# Building a Nanobody Surface for a TusA Family Protein

## The starting design and how it sits

The target is a sulfurtransferase TusA family protein from *Thermosphaera aggregans*; proteins of this family are best known as small sulfur carriers. The binder is a nanobody, a single antibody domain that recognizes its partner through loops.

Target sequence: MRYLRYVNLGVKMEVDLTKSASCSDNPVTRILNLLNEGIKEFIVIVRKDTVPFDFARLVAMKKGYEVEKLEEAEIIVKLRFKKK

Starting binder sequence: QVKLEESGGGLVQAGGSLRLSCAASERLSDDDVVAWFRQAPGAEREFVAVIFMDDGDSYYADSVKGRFTISRDNAKVTVYLQMNNLKREDTAVYFCAVGSSEGVSLFEDAYDYWGQGTQVTVSS

The predicted pose of the binder on its target:
């Protein structure tokens, strides 16, 4: 399987992190890895109880990213990270 | 390698205040974060607050926002937790922990070094 999909025209990378099953697969760690790789813009789908918006925004701002809520349901939120 | 020692716990009446200290055996790095967790009897450890050692930015659990303040000394050897307007549900053993800002998290498994804990008991 190739890494991630490249066939999406004009579509930002999107990662679903709502199904992390263990402590070692921590969604915050996965987001930090994306930030440290310097990916210019990406979208994550997370549970609000594991990645609160204000926490994600604080962490991202330290790496020079802005964070925007794209969609919000009761327990799930879709966040866009964009490098400034 | 770094050793942490919490102090300042004790018995306090509801509505009262306590200040916890977390003393590190050596100066902490700008790349470190320090968190406070707490554990009530029979419960899992619960995130309380975290401070970034480089600039002092902080994040708090909803249950303590506006009542607790995390801070650090200029030498980056001691981290504090000022706890105001204490409630019975704040009763717990409080632990400080150090981790990397590259792995900062609201979960205990992100933190490499832990103190032994200090008991806080809030009487009604």
């Amino acid at each position: 399987m190739r890494y991630l999909r490249y066939v999406n025209l004009g579509v930002k990378m999107e990662v679903d992190l709502t199904k992390s099953a263990s402590c070692s697969d921590n969604p915050v760690t996965r987001i930090l890895n994306l930030l440290n790789e310097g990916i210019k813009e990406f979208i994550v789908i997370v549970r609000k109880d594991t990645v609160p918006f204000d926490f994600a925004r604080l962490v991202a701002m330290k790496k020079g990213y802005e964070v925007e809520k794209l969609e919000e349901a009761e327990i799930i939120v879709k966040l866009r990270f964009k490098k400034k | 390698q770094v050793k942490l020692e919490e102090s300042g716990g004790g018995l306090v009446q509801a509505g009262g205040s306590l200040r916890l200290s977390c003393a590190a055996s050596e100066r902490l790095s700008d790349d470190d974060v320090v968190a406070w967790f707490r554990q009530a009897p029979g419960a899992e450890r619960e995130f309380v607050a975290v401070i970034f050692m480089d600039d002092g930015d902080s994040y708090y659990a909803d249950s303590v926002k506006g009542r607790f303040t995390i801070s650090r000394d200029n030498a980056k050897v001691t981290v504090y937790l000022q706890m105001n307007n204490l409630k019975r549900e704040d009763t717990a053993v409080y632990f400080c922990a150090v981790g990397s800002s590259e792995g900062v998290s609201l979960f205990e498994d992100a933190y490499d070094y832990w103190g032994q804990g200090t008991q806080v008991t809030v009487s009604s």

Residues are numbered sequentially along each chain shown. Every structure and outcome here is computed; no measured affinity stands behind any of them.

The modelled site on the target combines helical residues, from Val28 to Asn36 and from Asp54 to Lys63, with loop residues such as Cys23, Asn26, Thr50 and Pro52. Two binder loops cover it. In CDR2, Phe52 lies against the target's Leu58 and Lys62, while Asp54, Asp55 and Asp57 form salt bridges with Lys62. Tyr59 rests on Asp54 and Phe55 of the target. In CDR3, Glu102 pairs with Lys63 and hydrogen-bonds to Asn36, Val104 and Leu106 cover Phe55, and Ser105 hydrogen-bonds to Asn26. Phe107 touches Thr50, and Asp109 touches Cys23.

Each trial alters the parent, the best design so far. A variant becomes the new parent only if it is predicted to bind better; otherwise its changes are dropped.

## Trial 1: A110T

The change under evaluation is A110T, and the resulting binder is predicted to hold the target about as tightly as the parent. The parent stays. Position 110 lies late in CDR3, where the binder's alanine has no steady contact with the target. Threonine is larger and settles against the target's Asn26. The added contact is probably too small, at the margin of the site, to shift the prediction by itself.

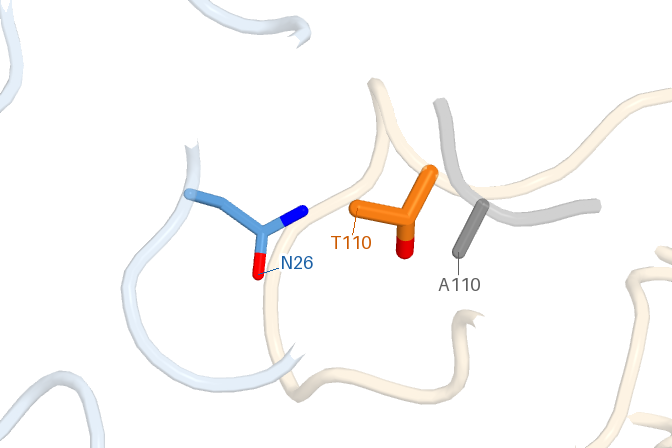
Close-up of A110T beside the target's Asn26, with the old side chain in gray, the new one in orange and the target residue in blue. Dashes in these pictures mark polar contacts in a single prediction; some don't hold up in repeat predictions, and the text doesn't count them.

## Trial 2: L106W

The L106W variant's affinity is predicted to sink far below the parent's, so leucine is kept. In the parent, Leu106 of CDR3 nestles against the target's Pro52 and Phe55. With tryptophan there, the model no longer finds a dependable placement for the binder. Greasy character is not lacking, so the likelier problem is size: the bulky double ring may not fit where leucine does.

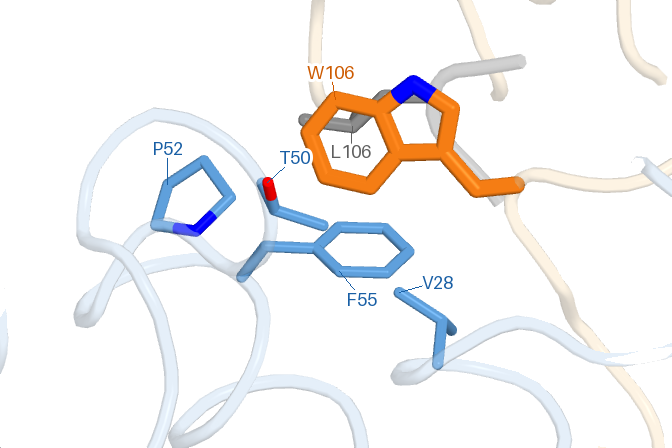
Close-up of L106W with the target's Val28, Thr50, Pro52 and Phe55.

## Trial 3: Y59V + V104M

Carrying Y59V and V104M, the binder is predicted to interact with the target far more weakly than the parent does. Neither change is kept. Tyr59, at the end of CDR2, covers the target's Asp54 and Phe55; Val104, in CDR3, also touches Phe55. Neither replacement has a trustworthy modelled position. Valine lacks tyrosine's aromatic ring, which may cost contact with Phe55, but the trial cannot divide the blame between the two changes.

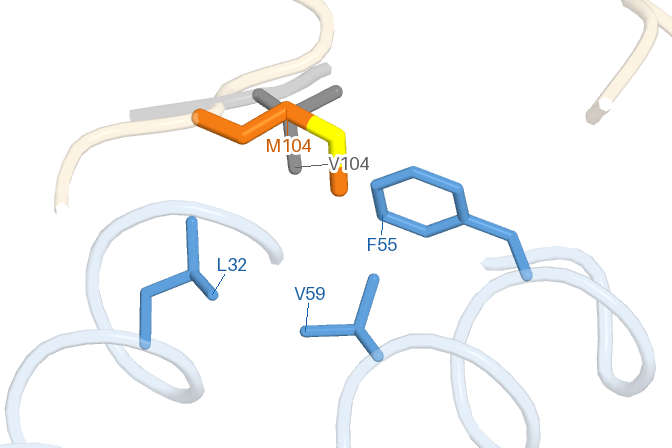
Close-up of V104M with the target's Leu32, Phe55 and Val59.

## Trial 4: G103R + L106I

Logged: G103R and L106I, with predicted affinity for the target maintained at about the parent's level. The parent is unchanged. Gly103 only grazes the target's Leu32; arginine grazes Leu32 and Thr29. At position 106, isoleucine keeps leucine's contacts with Pro52 and Phe55. The two side chains are equally greasy and similar in size, which plausibly explains why so little changes.

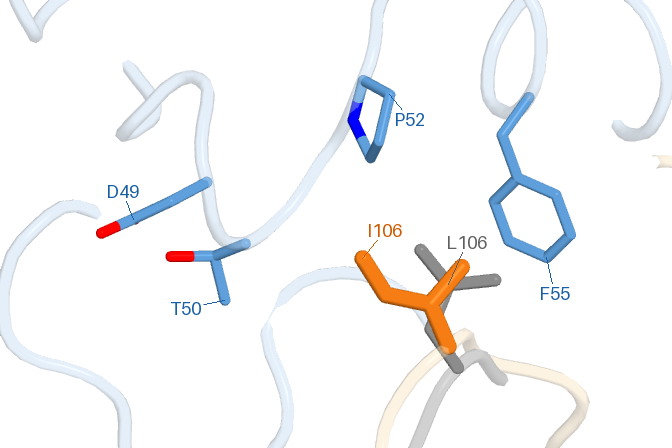
Close-up of L106I with the target's Asp49, Thr50, Pro52 and Phe55.

## Trial 5: D54Y + Y59V

With D54Y and Y59V together, the binder is predicted to be much looser on the target than the parent, which therefore stands. The binder's Asp54 forms a salt bridge with the target's Lys62, and Tyr59 covers the target's own Asp54 and Phe55. The variant yields no reliable arrangement of either new side chain. Tyrosine at 54 cannot supply the negative charge that suits a lysine, a likely handicap, though Y59V could be equally responsible.

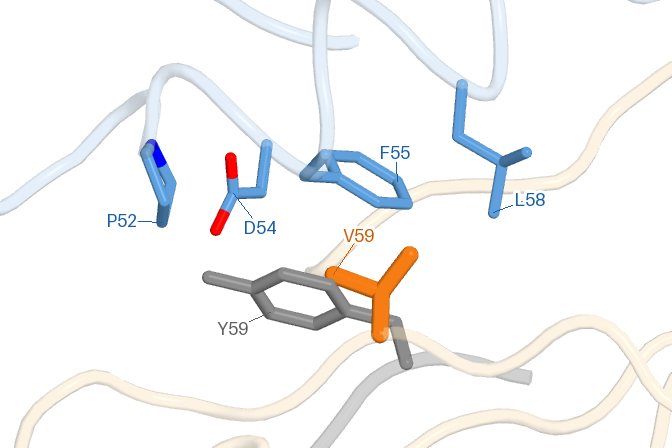
Close-up of Y59V with the target's Pro52, Asp54, Phe55 and Leu58.

## Trial 6: D54E + G103D + S105R + D109S

The variant with D54E, G103D, S105R and D109S probably falls far below the parent in affinity, and all four changes are dropped. In the parent, Asp54 pairs with the target's Lys62, Gly103 brushes Leu32, Ser105 hydrogen-bonds to Asn26, and Asp109 touches Cys23. None of these contacts can be traced with any certainty in the variant. D54E preserves the negative charge, so attention turns to the others; the long, charged arginine at 105 may crowd a place held by a small serine. No single change is isolated.

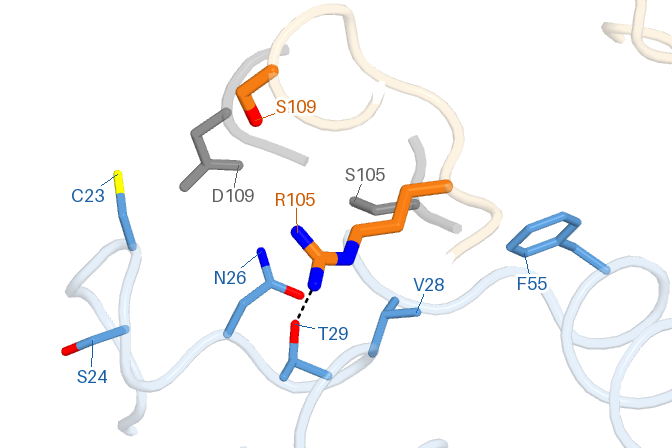
Close-up of S105R and D109S with the target's Cys23, Ser24, Asn26, Val28, Thr29 and Phe55.

## Trial 7: D57S + E102L + G103D + D109Y

Carrying D57S, E102L, G103D and D109Y, the binder is expected to match the parent's hold on the target, roughly. The parent stays. Much is given up: Asp57 loses its salt bridge with the target's Lys62, and Glu102 loses both its salt bridge with Lys63 and its hydrogen bond to Asn36. Serine and leucine make only glancing contacts in their place, and Asp103 still just grazes Leu32. Tyr109, however, lies against Asn26 and hydrogen-bonds to Thr29, where Asp109 had touched Cys23. These new contacts may offset the lost charge pairs.

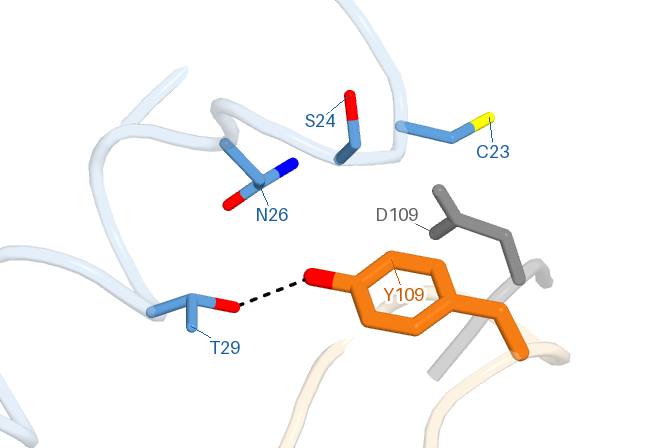
Close-up of D109Y with the target's Cys23, Ser24, Asn26 and Thr29.

## Trial 8: V104I

Logged: V104I, with predicted affinity for the target improved. The variant becomes the new parent, so isoleucine now occupies position 104. This CDR3 residue faces the target's Phe55, and both valine and isoleucine rest against it. The contact partner is the same, but isoleucine carries one more carbon, and that slightly larger greasy surface plausibly suits the aromatic ring better.

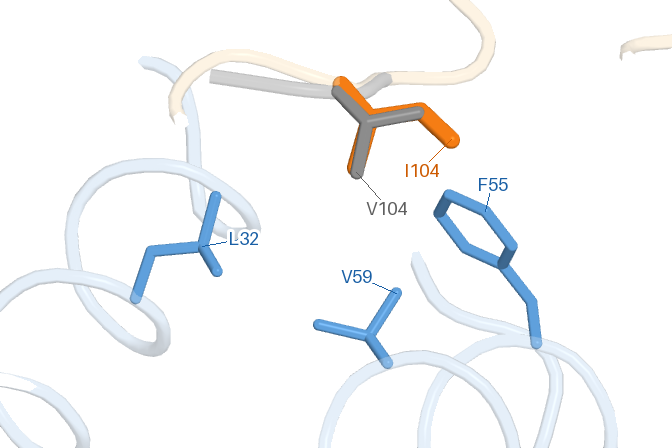
Close-up of V104I with the target's Leu32, Phe55 and Val59.

## Trial 9: F52M + S58M

The pair F52M and S58M is evaluated next, and the resulting binder is predicted to be far looser on the target than the parent. Both changes are discarded. In CDR2, Phe52 covers the target's Leu58 and Lys62, while Ser58 merely skims Leu58. With two methionines, the modelled interface loses its definition. Methionine is greasy but not aromatic, so the loss of the ring at 52 may matter; S58M could also contribute.

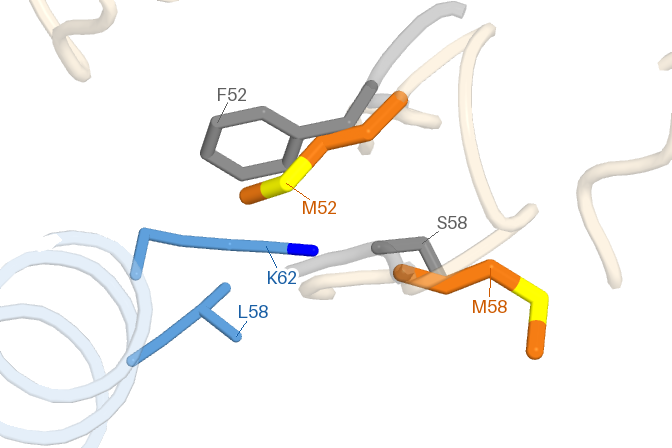
Close-up of F52M and S58M with the target's Leu58 and Lys62.

## Trial 10: Y59M + I104F + S105F + L106S

The affinity of the variant with Y59M, I104F, S105F and L106S probably sinks well below the parent's, and the parent is retained. The changes strike the center of the interface: Tyr59, Ile104 and Leu106 all touch the target's Phe55, and Ser105 hydrogen-bonds to Asn26. No convincing pose emerges for the altered loops. L106S puts a small polar group where a greasy one met Pro52 and Phe55, a probable weakness, but four simultaneous changes leave the cause open.

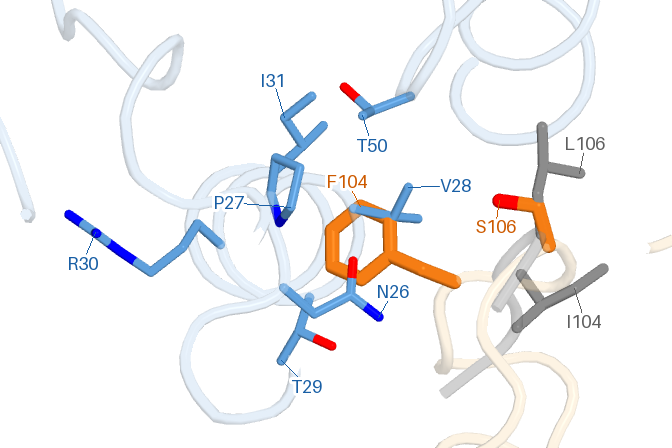
Close-up of I104F and L106S, the variant laid onto the earlier design's pose, with the target's Asn26, Pro27, Val28, Thr29, Arg30, Ile31 and Thr50.

## Trial 11: S105Q

Carrying S105Q, the binder is predicted to form a weaker interaction with the target than the parent does. Serine is kept. Ser105 hydrogen-bonds to the target's Asn26; glutamine instead lies on Val28 and hydrogen-bonds to Thr29. Elsewhere, Ile104 gains contact with Val59, but Glu102 loses its hydrogen bond to Asn36. The longer glutamine may disturb its neighbors in the loop, so that the new contacts do not repay the lost ones.

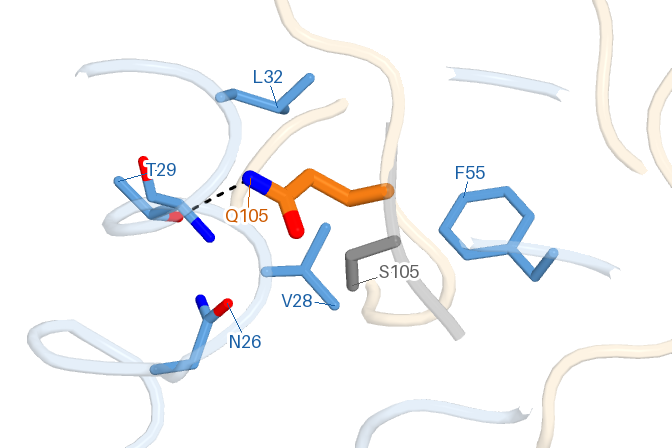
Close-up of S105Q with the target's Asn26, Val28, Thr29, Leu32 and Phe55.

## Trial 12: L106I

Logged: L106I alone, with predicted affinity for the target worsened. Leucine remains in the parent. Both side chains rest on the target's Pro52 and Phe55, so the listed contacts do not explain the decline. In Trial 4 the same change, paired with G103R, left the prediction about level, but there position 104 was still valine. The effect of isoleucine at 106 may therefore depend on its surroundings.

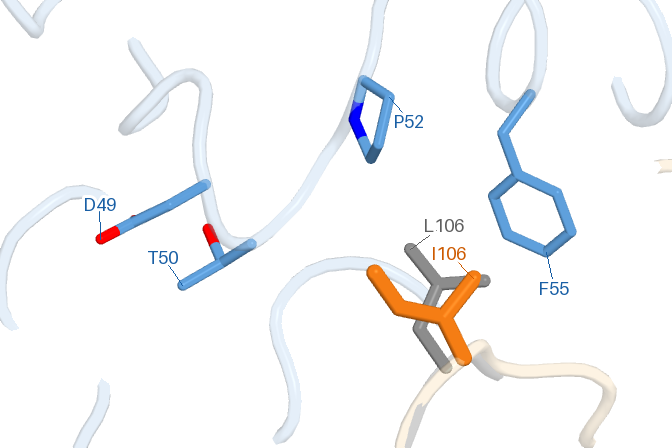
Close-up of L106I with the target's Asp49, Thr50, Pro52 and Phe55.

## Trial 13: Y59I + G103R

With Y59I and G103R in place, the binder is predicted to be a much looser partner for the target than the parent, and neither change is adopted. Tyr59 covers the target's Asp54 and Phe55, whereas Gly103 barely meets Leu32. The variant's contacts cannot be assigned with confidence. Because G103R was tolerated in Trial 4, the loss of the aromatic ring at 59 is the likelier fault, though this pairing does not prove it.

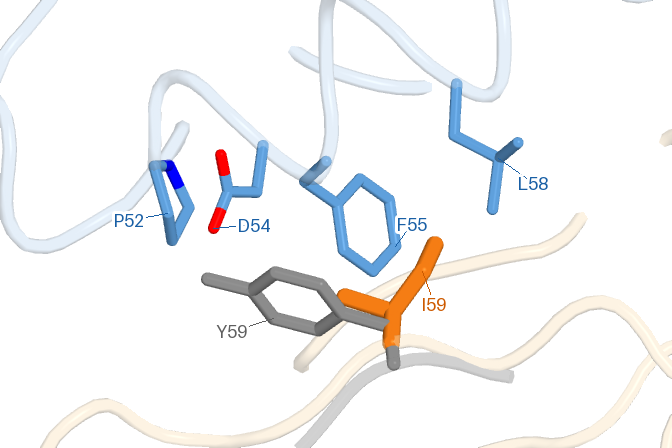
Close-up of Y59I with the target's Pro52, Asp54, Phe55 and Leu58.

## Trial 14: S105V

The S105V variant's affinity is predicted to drop far below the parent's, so Ser105 stays. In the parent, this CDR3 serine hydrogen-bonds to the target's Asn26. With valine, the model gives no dependable binding arrangement. Valine is close to serine in size but has no polar group on its side chain, which suggests that polarity matters here. This is the only change made, so the predicted loss belongs to it.

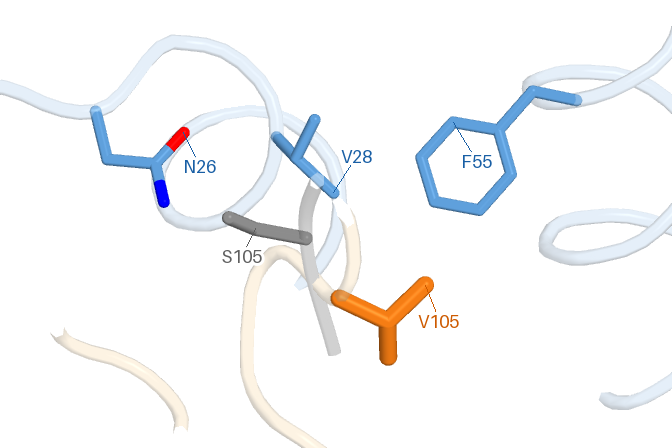
Close-up of S105V, the variant laid onto the earlier design's pose, with the target's Asn26, Val28 and Phe55.

## Trial 15: S58A + G103R

Carrying S58A and G103R, the binder is predicted to interact with the target more strongly than the parent does. Both changes are carried forward. Yet the contacts scarcely move: Ala58, like Ser58, only skims the target's Leu58, and Arg103, like Gly103, only grazes Leu32. Asp109 even loses its contact with Cys23. The contacts leave the gain unexplained, and the trial does not show which change brings it.

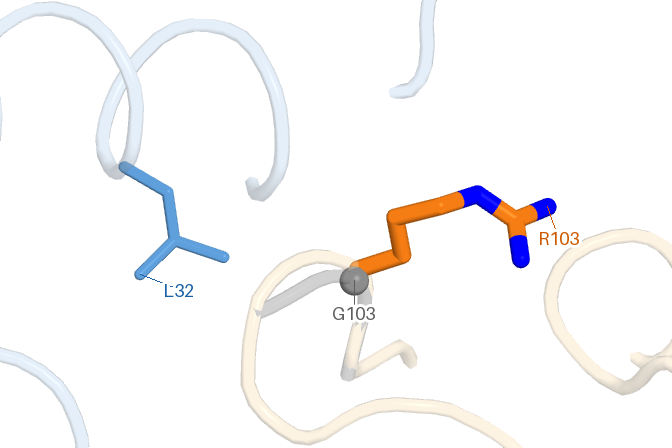
Close-up of G103R with the target's Leu32.

## Trial 16: F52W + F107S + D109G + A110T

Logged: F52W, F107S, D109G and A110T, with predicted affinity for the target improved. All four changes enter the parent. Trp52 keeps Phe52's contacts with the target's Leu58 and Lys62 and adds Val59, a reach that probably reflects its larger aromatic surface. Ser107 gives up Phe107's contact with Thr50 and only skirts Asn26; Gly109 lightly meets Cys23. Thr110 rests on Asn26, as in Trial 1, and the unchanged Ser105 gains contact with Val28. The improvement belongs to the group, not to any one member.

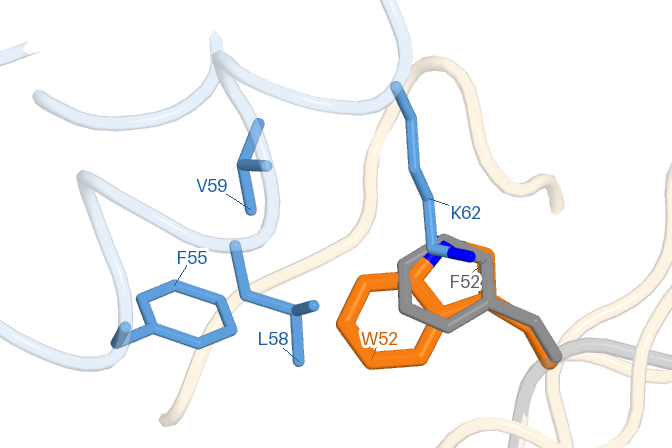
Close-up of F52W with the target's Phe55, Leu58, Val59 and Lys62.

## The final design

The parent after Trial 16 is the overall best. It carries F52W, S58A, G103R, V104I, F107S, D109G and A110T, and is predicted to bind far better than the starting design.

Final binder sequence: QVKLEESGGGLVQAGGSLRLSCAASERLSDDDVVAWFRQAPGAEREFVAVIWMDDGDAYYADSVKGRFTISRDNAKVTVYLQMNNLKREDTAVYFCAVGSSERISLSEGTYDYWGQGTQVTVSS

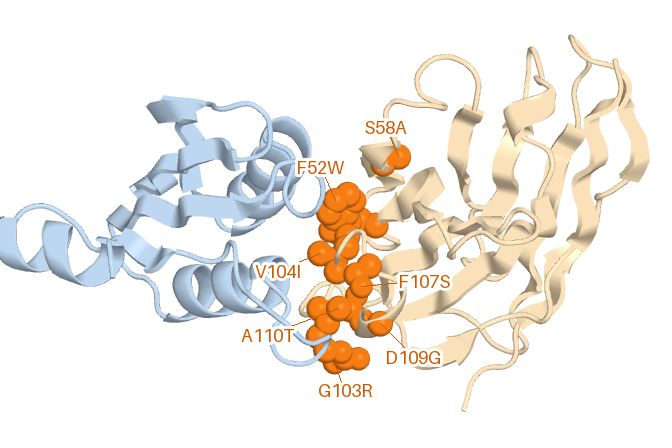
The whole final complex, with the target in pale blue, the binder in pale orange and the side chains that differ from the start shown as orange spheres.

## What this target wants from a binder

The predictions favor a greasy, partly aromatic core framed by negative charge. The target's Phe55 is its center. Against it, position 104 favors isoleucine over valine, and position 106 favors leucine: tryptophan is predicted to be far worse, while isoleucine ranges from level to worse with context. Position 59 is best left as tyrosine. Valine, methionine and isoleucine there all accompany large predicted losses, though always alongside other changes.

At position 52, an aromatic side chain suits the surface formed by Leu58, Val59 and Lys62. Tryptophan appears in an improved group and methionine in a failed pair, so the preference is reasonable but not isolated.

The target's Lys62 and Lys63 call for acidic partners. In the final model, Asp55 and Asp57 pair with Lys62, and Glu102 pairs with Lys63 while hydrogen-bonding to Asn36. These charges are not all indispensable: Trial 7 gives up two of the pairs and stays level, perhaps helped by Tyr109.

Position 105 favors a small, polar serine. Valine and glutamine are each predicted to be worse on their own, valine by far. In the final model, serine touches Val28, so its value need not rest on the Asn26 hydrogen bond alone.

The edges are more forgiving. Threonine at 110 gains contact with Asn26 at no predicted cost, and arginine at 103 is acceptable in some combinations. What the predictions advise against is oversized rings at 106, loss of polarity at 105, and replacing the aromatic residues of CDR2 with flexible or branched greasy ones.